Student: The target is a phage regulatory CII family protein from Pseudomonadota.

Target sequence: MKPDQKRRWHAMHARRLIAACGGLDESAGVCRVQKSQLSDYQSPHVEAFMPADVMADLEAYAGEPIYSRALVGELPEAAPVCLTEEVCDVVESAADLQRQVRRALADGSITPAEREALQRSHADLLAELAQVGAELARGA

Starting minibinder: SKERALIIYNSLKKSLEKHKSNSLEDIDDFYGDGDSDEKEDFKEKVEDPFDEALEKLYEILQEALNQ

Backbone model:
């Protein structure tokens, strides 16, 4: 996640949590930071992130882990079930393909080299799936 | 075993669909609203690998279930 996207993501969830507490004034009454700092946490234009202790206090007051749940969901789950090395390879190749898309977007267009990298990742993904298929056919 | 094949299928399907969706979302965010040939061409080049992988994964499951 790019730094600007991370800032916006955190600001959105801080805003949801503060709204669930009843707004800035109510939130300031149940944690150690003042209204101005809480307002900064909900701004996508300010590089200020809600501390974990403030988050915990607000979530206890709101009665729901609004921000904490989003943080856990944002972590990539460990490969959902790496039953074999071949399954892990497929998961990694899918993530690599997504990463190559982000790199191509940073350049503003698909270069010939980026197109070739996507084609290689596509071929790798299919080859790794074929290995999963072969393993399942053997009953392992 | 059929149970193991279903577990692997569901796990890989979820992973492929997640990364496909995230990639298309990134493309939409980059180009914004509206249709352009460049946007749609890039979306197709990203969709094709994921869609072909999902199709192959389904075929693998079907073969495992029909043994």
């Amino acid at each position: 996640m790019k730094p600007d996207q991370k800032r916006r993501w955190h600001a959105m969830h801080a805003r949801r949590l503060i709204a669930a507490c009843g707004g800035l004034d109510e939130s300031a009454g149940v944690c150690r930071v003042q209204k101005s700092q809480l307002s900064d946490y909900q701004s996508p234009h300010v590089e200020a992130f809600m501390p974990a202790d403030v988050m915990a206090d607000l979530e206890a007051y709101a009665g729901e882990p609004i921000y904490s749940r989003a943080l856990v969901g944002e972590l990539p789950e460990a490969a959902p079930v790496c039953l074999t090395e071949e399954v892990c390879d497929v998961v990694e190749s899918a993530a690599d393909l997504q990463r190559q898309v982000r790199r191509a977007l940073a350049d503003g267009s698909i270069t010939p080299a980026e197109r070739e990298a996507l084609q290689r990742s596509h071929a790798d993904l299919l080859a790794e799936l074929a290995q999963v298929g072969a393993e399942l056919a053997r009953g392992a | 075993s059929k149970e193991r094949a279903l577990i692997i299928y569901n796990s890989l399907k979820k992973s492929l669909e997640k990364h496909k969706s995230n990639s298309l979302e990134d493309i939409d965010d980059f180009y914004g609203d509206g249709d352009s040939d460049e946007k749609e061409d890039f979306k197709e080049k990203v969709e094709d690998p994921f869609d072909e992988a999902l199709e192959k994964l389904y075929e693998i499951l079907q073969e495992a279930l029909n043994q």

Tutor: All structures and binding effects here come from computation, not measurement.

Student: The first trial is p.Asn22Gly/p.Phe30Tyr/p.Lys45Phe/p.Phe50Trp. Binder Asn22 touches target Gln98, Phe30 meets Leu105 and Gly108, Lys45 sits against Arg115, and Phe50 against Leu97. Should I prioritize it?

Tutor: Yes, predicted binding rises, making this the current lead. Gly22 only grazes its partner, but Tyr30 hydrogen-bonds to the target's Gly108 backbone, Phe45 covers Arg115, Leu118 and Gln119, and Trp50 adds Ala94 and Leu125. Broader packing and removing a positive charge beside Arg115 probably help, though their shares are unknown.

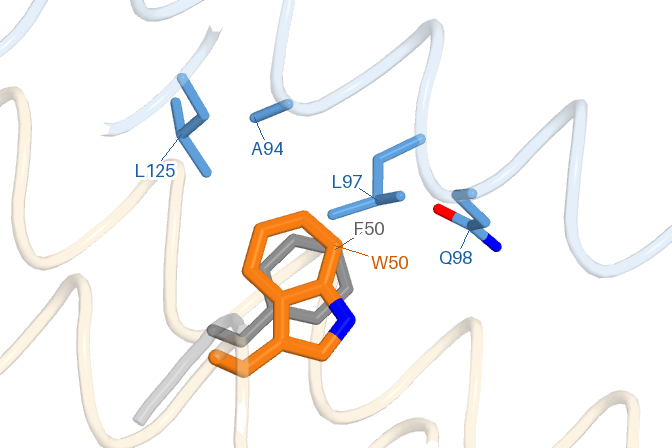
Binder p.Phe50Trp, old side chain gray and new orange, with target Ala94, Leu97, Gln98 and Leu125 in blue. These views use one predicted model apiece and draw its polar contacts as dashes; the text counts only contacts that most of the models share.

Student: In p.Arg4Glu/p.Ile27Phe/p.Lys56Asn, binder Arg4 and Ile27 only brush the target, while Lys56 lies on its Leu129 and Ala130. Gain, loss, or wash?

Tutor: A large predicted loss. Glu4 has no lasting contact, Phe27 meets target Leu105, and Asn56 trades both partners for Leu126. Short, polar asparagine may cover that nonpolar patch poorly, and the salt bridge from binder Asp41 to target Arg115 also disappears.

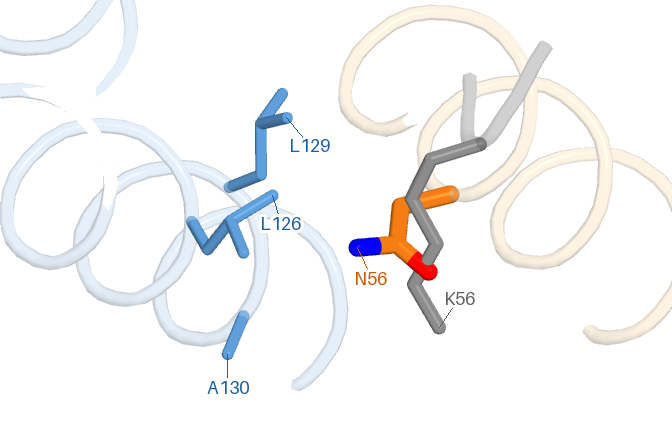
Binder p.Lys56Asn near target Leu126, Leu129 and Ala130.

Student: Does p.Arg4Pro/p.Leu16Ser/p.Ala53Gly/p.Gln67Asp weaken binding? Binder Leu16 and Ala53 both rest on target Leu125; Arg4 and Gln67 make glancing contacts.

Tutor: Yes, it is predicted to be far weaker, with no reliable placement on the target. Serine and glycine would strip nonpolar cover from Leu125, and proline and glycine can destabilize helices.

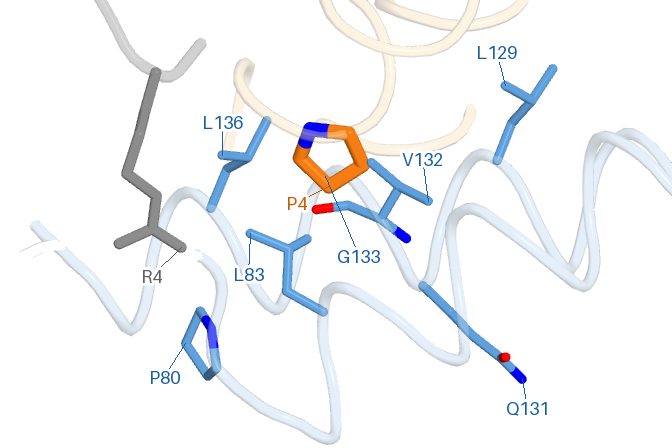
Binder p.Arg4Pro, overlaid on the earlier pose, near target Pro80, Leu83 and Leu136.

Student: Does p.Ser1Asn/p.Arg4Met/p.Ile60Met/p.Gln67Arg improve binding, or is it a liability? Binder Ile60 sits against target Leu129 and Gly133; the others touch little or nothing.

Tutor: It's a serious predicted liability. Met4 reaches target Leu83 and Met60 adds Val132, but binder Lys56 loses Ala130 and Leu57 loses Leu129. Longer methionine may unsettle its neighbors, though the contacts hardly explain so large a drop.

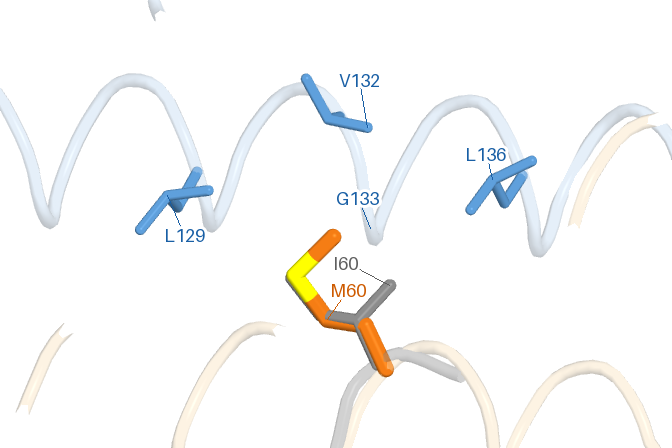
Binder p.Ile60Met near target Leu129, Val132 and Gly133.

Student: Is p.Ile8Leu/p.Ser23Glu/p.Phe42Ile/p.Ile60Leu worth prioritizing? Binder Ile8 touches target Leu83, Ser23 touches Val101, Phe42 spans Val101, Leu105, Ile110 and Leu118, and Ile60 meets Leu129 and Gly133.

Tutor: No, predicted binding falls steeply, and no dependable complex emerges. Glutamate would put charge against target Val101, while isoleucine probably cannot fill the space that Phe42's ring occupies.

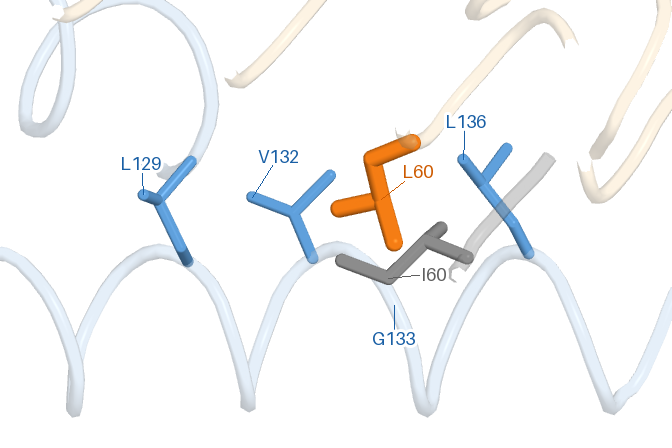
Binder p.Ile60Leu near target Leu129, Val132, Gly133 and Leu136.

Student: A quick check on p.Leu12Val/p.Tyr30Trp/p.Val46Glu/p.Lys56Arg: gain, loss, or wash? Binder Leu12 contacts target Val87 and Val90, Tyr30 holds Leu105 and Gly108, Val46 meets Val101, and Lys56 meets Leu129 and Ala130.

Tutor: A heavy predicted loss, with the binder's position uncertain. Again a glutamate would face nonpolar Val101, plausibly at a cost, and tryptophan lacks the hydroxyl of Tyr30.

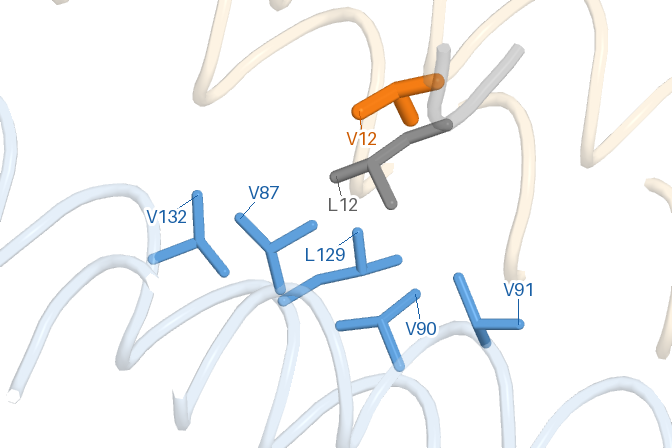
Binder p.Leu12Val, overlaid on the earlier pose, near target Val87 and Val90.

Student: Does p.Ile8Gln/p.Leu16Phe/p.Glu52Pro/p.Gln67Leu make a weaker binder? Ile8 rests on target Leu83, Leu16 on Leu125, and Glu52 on His122 and Leu126; Gln67 hardly touches.

Tutor: Yes, much weaker in the prediction, which settles on no trustworthy arrangement. Glutamine brings polarity to a greasy contact, phenylalanine may crowd target Leu125, and proline may strain the binder's second helix.

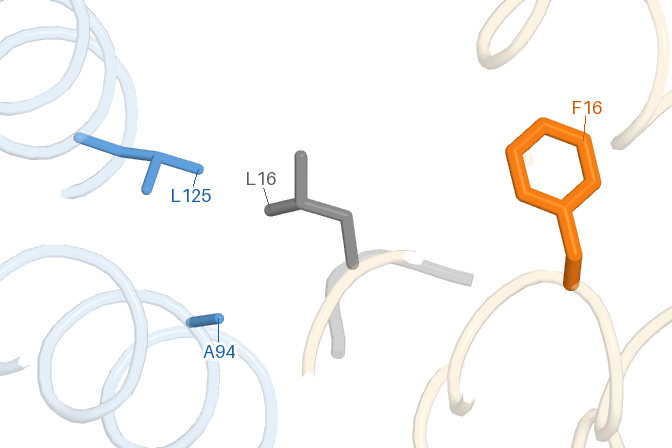
Binder p.Leu16Phe, overlaid on the earlier pose, near target Ala94 and Leu125.

Student: Is p.Asp26Tyr/p.Asp28Ser/p.Pro49Leu an improvement or a liability? Binder Asp26 hydrogen-bonds to target Gln98 and forms a salt bridge with Arg102. Asp28 has no partner, and Pro49 meets His122 through packing and a backbone hydrogen bond.

Tutor: It improves predicted binding and becomes the current lead. Tyr26 gives up the salt bridge but keeps the hydrogen bond and lies against target Gln98 and Arg102. Leu49 keeps His122 and adds Leu118; Ser28 stays free. Extra packing, and perhaps a steadier helix without proline, could explain it.

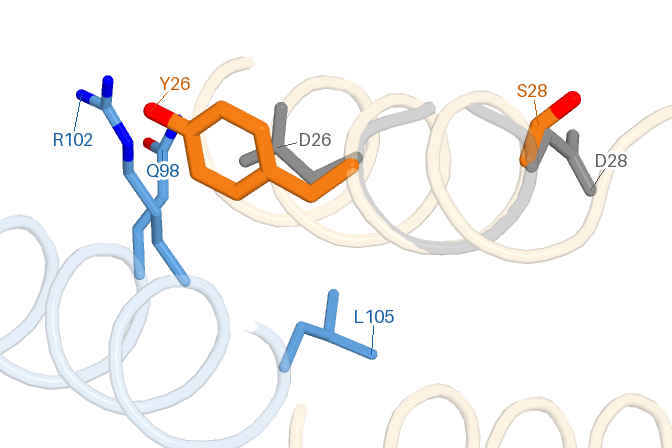
Binder p.Asp26Tyr/p.Asp28Ser with target Gln98, Arg102 and Leu105.

Student: Should I prioritize p.Arg4Thr/p.Leu49Glu/p.Gln67Phe? Binder Leu49 contacts target Leu118 and His122, Arg4 skims Leu83 and Thr84, and Gln67 is now free.

Tutor: No, predicted binding drops sharply. Thr4 and Phe67 offer little contact. Glu49 keeps the same partners, but a charge beside target Leu118 may be costly to shield from water. Binder Tyr26 also loses its hydrogen bond to Gln98.

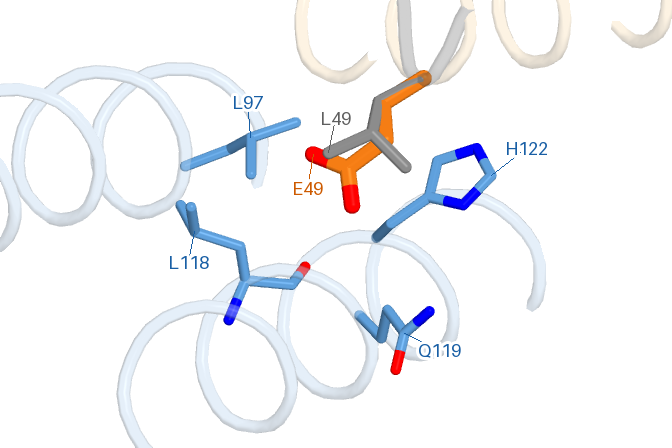
Binder p.Leu49Glu near target Leu97, Leu118, Gln119 and His122.

Student: In p.Gly34Asp/p.Glu44Lys/p.Trp50Phe, only binder Trp50 starts with target partners: Ala94, Leu97, Gln98 and Leu125. Gain, loss, or wash?

Tutor: A predicted wash, so the current lead stays. Phe50 keeps only target Leu97, which binder Leu49 now also reaches, perhaps compensating. Asp34 and Lys44 make no steady contact. Tryptophan's wider reach seems dispensable here.

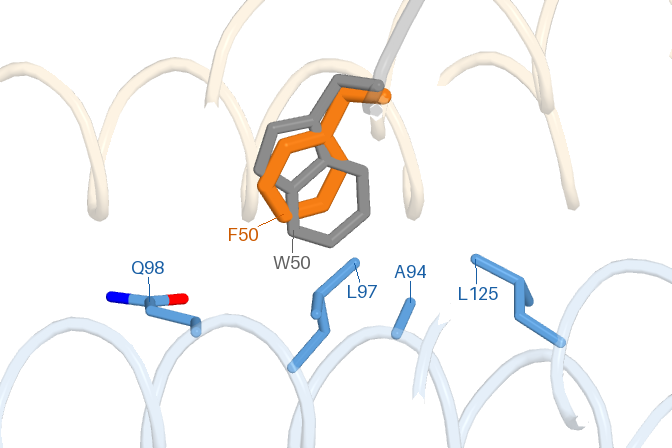
Binder p.Trp50Phe near target Ala94, Leu97, Gln98 and Leu125.

Student: Does p.Leu12Val/p.Lys56Arg/p.Ile60Thr weaken binding? Binder Leu12 now touches target Val87, Val90 and Val132; Lys56 touches Leu126, Leu129 and Ala130; Ile60 touches Leu129 and Gly133.

Tutor: Yes, it is predicted to be weaker. Val12 retains only target Val87, Thr60 only Gly133, and Arg56 loses Ala130. The two smaller side chains probably leave the hydrophobic interface underfilled.

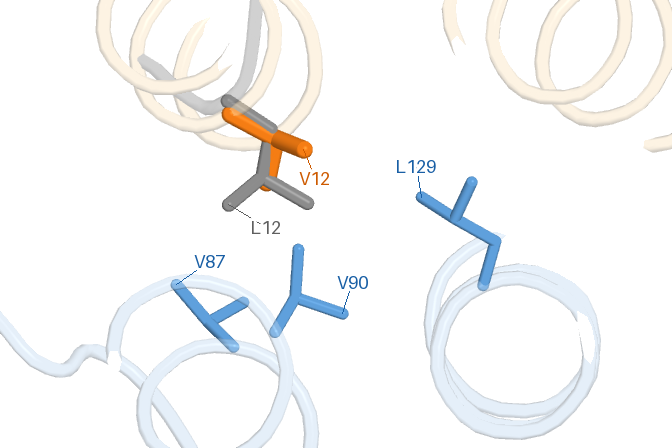
Binder p.Leu12Val near target Val87, Val90 and Leu129, with the old binder overlaid on the new pose.

Student: Does p.Asp29Ile/p.Lys56Leu/p.Glu63Asp help or hurt? Binder Lys56 lies across target Leu126, Leu129 and Ala130, while the other two have no steady partners.

Tutor: It helps predicted binding, and all three changes enter the current lead. Leu56 sits against target Leu126 and Leu129, plausibly suiting them better than a charged residue. Ile29 and Asp63 remain free, though they could act indirectly.

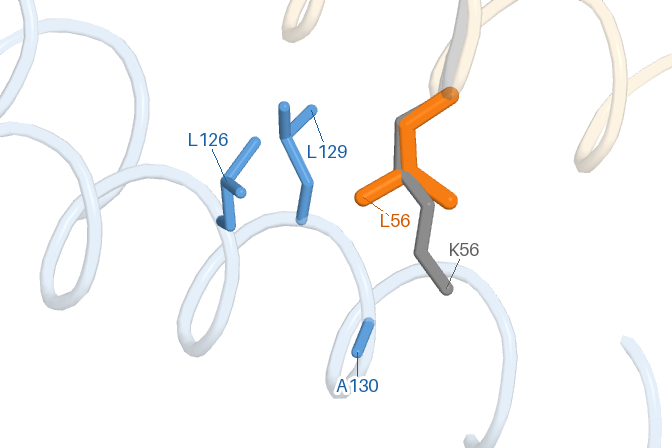
Binder p.Lys56Leu near target Leu126, Leu129 and Ala130.

Student: Would you prioritize p.Leu12Asn/p.Gly22Ala/p.Phe45Leu? Binder Leu12 meets target Val87 and Val90, Gly22 grazes Gln98, and Phe45 covers Arg115, Leu118 and Gln119.

Tutor: No, predicted binding falls a long way. Ala22 settles against target Gln98, but Asn12 loses Val87, Leu45 scarcely reaches its partners, and binder Asp41's salt bridge to Arg115 breaks. Thinner hydrophobic packing at two sites is the likely cause.

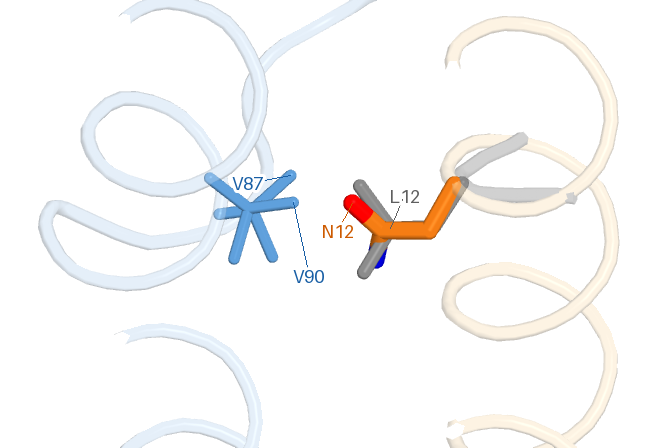
Binder p.Leu12Asn near target Val87 and Val90, with the old binder overlaid on the new pose.

Student: Gain, loss, or wash for p.Gly22Asn/p.Ile29Asp/p.Trp50Phe/p.Leu56Lys? Binder Gly22 skims target Gln98, Ile29 is free, Trp50 spans Ala94, Leu97, Gln98 and Leu125, and Leu56 meets Leu126 and Leu129.

Tutor: A predicted loss, although Asn22 hydrogen-bonds to target Gln98 and Lys56 regains Ala130. Phe50 again keeps only Leu97. Since that swap was tolerated earlier, restoring charge at binder position 56 is a likelier cause, though it isn't isolated.

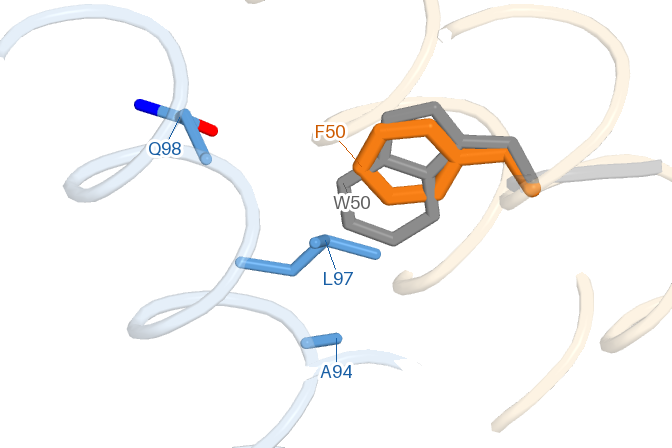
Binder p.Trp50Phe near target Ala94, Leu97 and Gln98, with the old binder overlaid on the new pose.

Student: Is binding weaker with p.Ile8Val/p.Ser15Pro/p.Phe42Tyr/p.Glu52Pro? Binder Ile8 contacts target Leu83 and Val87, Ser15 brushes Val91, Phe42 spans Val101, Leu105, Ile110 and Leu118, and Glu52 meets His122.

Tutor: Yes, by prediction. Val8 adds target Leu136, Pro52 adds Leu126, and Pro15 loses contact. Tyr42 hydrogen-bonds to Ser109 and the Ile110 backbone but leaves Val101 and Leu118. The new bonds may not repay that lost packing, and each helix now carries a potentially disruptive proline.

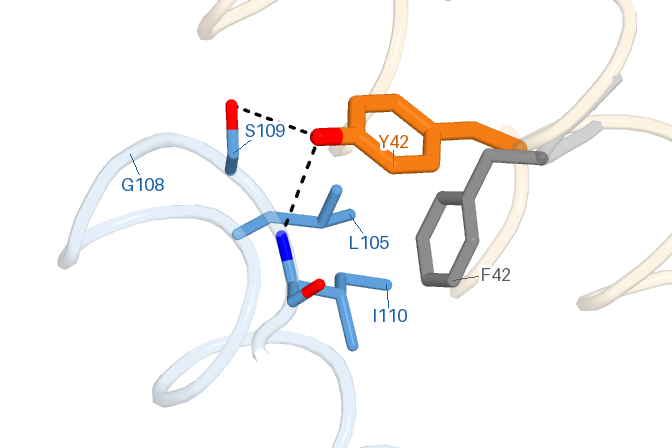
Binder p.Phe42Tyr near target Leu105, Ser109 and Ile110, with the old binder overlaid on the new pose.

Student: Is p.Leu49Phe/p.Glu52Asp/p.Leu56Lys a benefit or a liability? Binder Leu49 and Glu52 touch target His122, and Leu56 touches Leu126 and Leu129.

Tutor: A predicted liability. Phe49 adds target Leu97, Leu118 and Gln119, Asp52 keeps His122, and Lys56 exchanges Leu126 for Ala130. Binder Tyr26 loses its hydrogen bond and Phe42 loses Val101. The bulkier ring may displace them, and lysine again puts charge on a nonpolar patch.

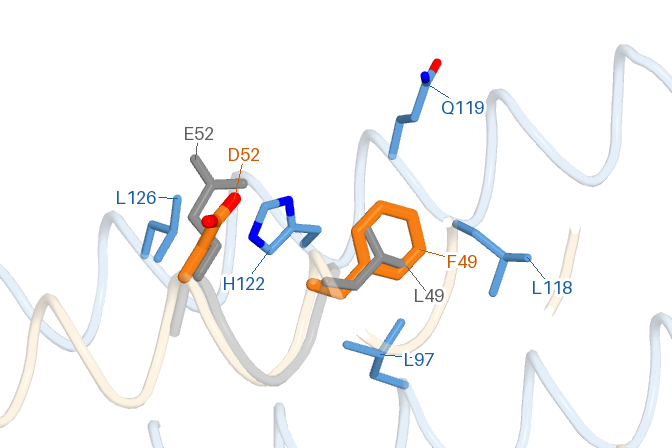
Binder p.Leu49Phe/p.Glu52Asp near target Leu97, Leu118, Gln119, His122 and Leu126.

Student: Which design is best overall?

Tutor: The one from the twelfth trial, which also carries the changes from the first and eighth. It has a confidently modelled interface and far better predicted binding than the start.

Final binder: SKERALIIYNSLKKSLEKHKSGSLEYISIYYGDGDSDEKEDFKEFVEDLWDEALELLYEILQDALNQ

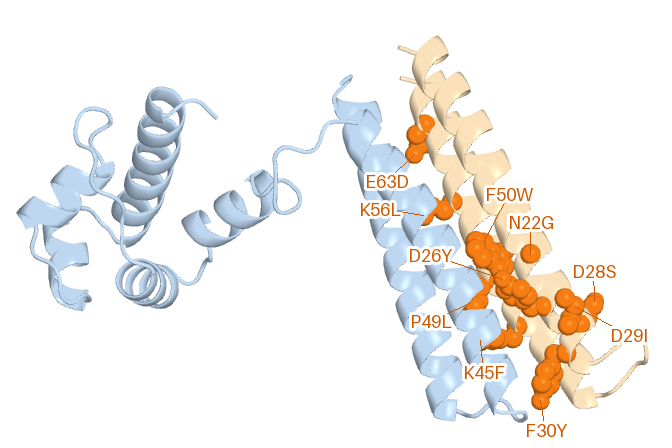
The final complex, target pale blue and binder pale orange, with side chains that differ from the start as orange spheres.

Student: What does this target want from a binder?

Tutor: The predictions favor two helices covering its long hydrophobic surface, although grouped changes leave individual preferences tentative. Aliphatic side chains suit binder Ile8 and Leu12 against target Leu83, Val87 and Val90; Leu16 and Ala53 against Leu125; Leu49 against His122; and Leu56 and Ile60 around Leu129.

Aromatic rings suit binder Phe42 among target Val101, Leu105, Ile110 and Leu118, Phe45 beside Arg115, and tryptophan or phenylalanine at position 50 over Leu97. Binder Tyr26 and Tyr30 combine packing with hydrogen bonds to target Gln98 and the Gly108 backbone, while Asp41 pairs with Arg115.

The predictions disfavor charge at binder positions 23, 46, 49 and 56, smaller side chains at 12, 42, 45 and 60, and prolines within the helices. Extra contacts appear to offer little when they disturb the packing already in place.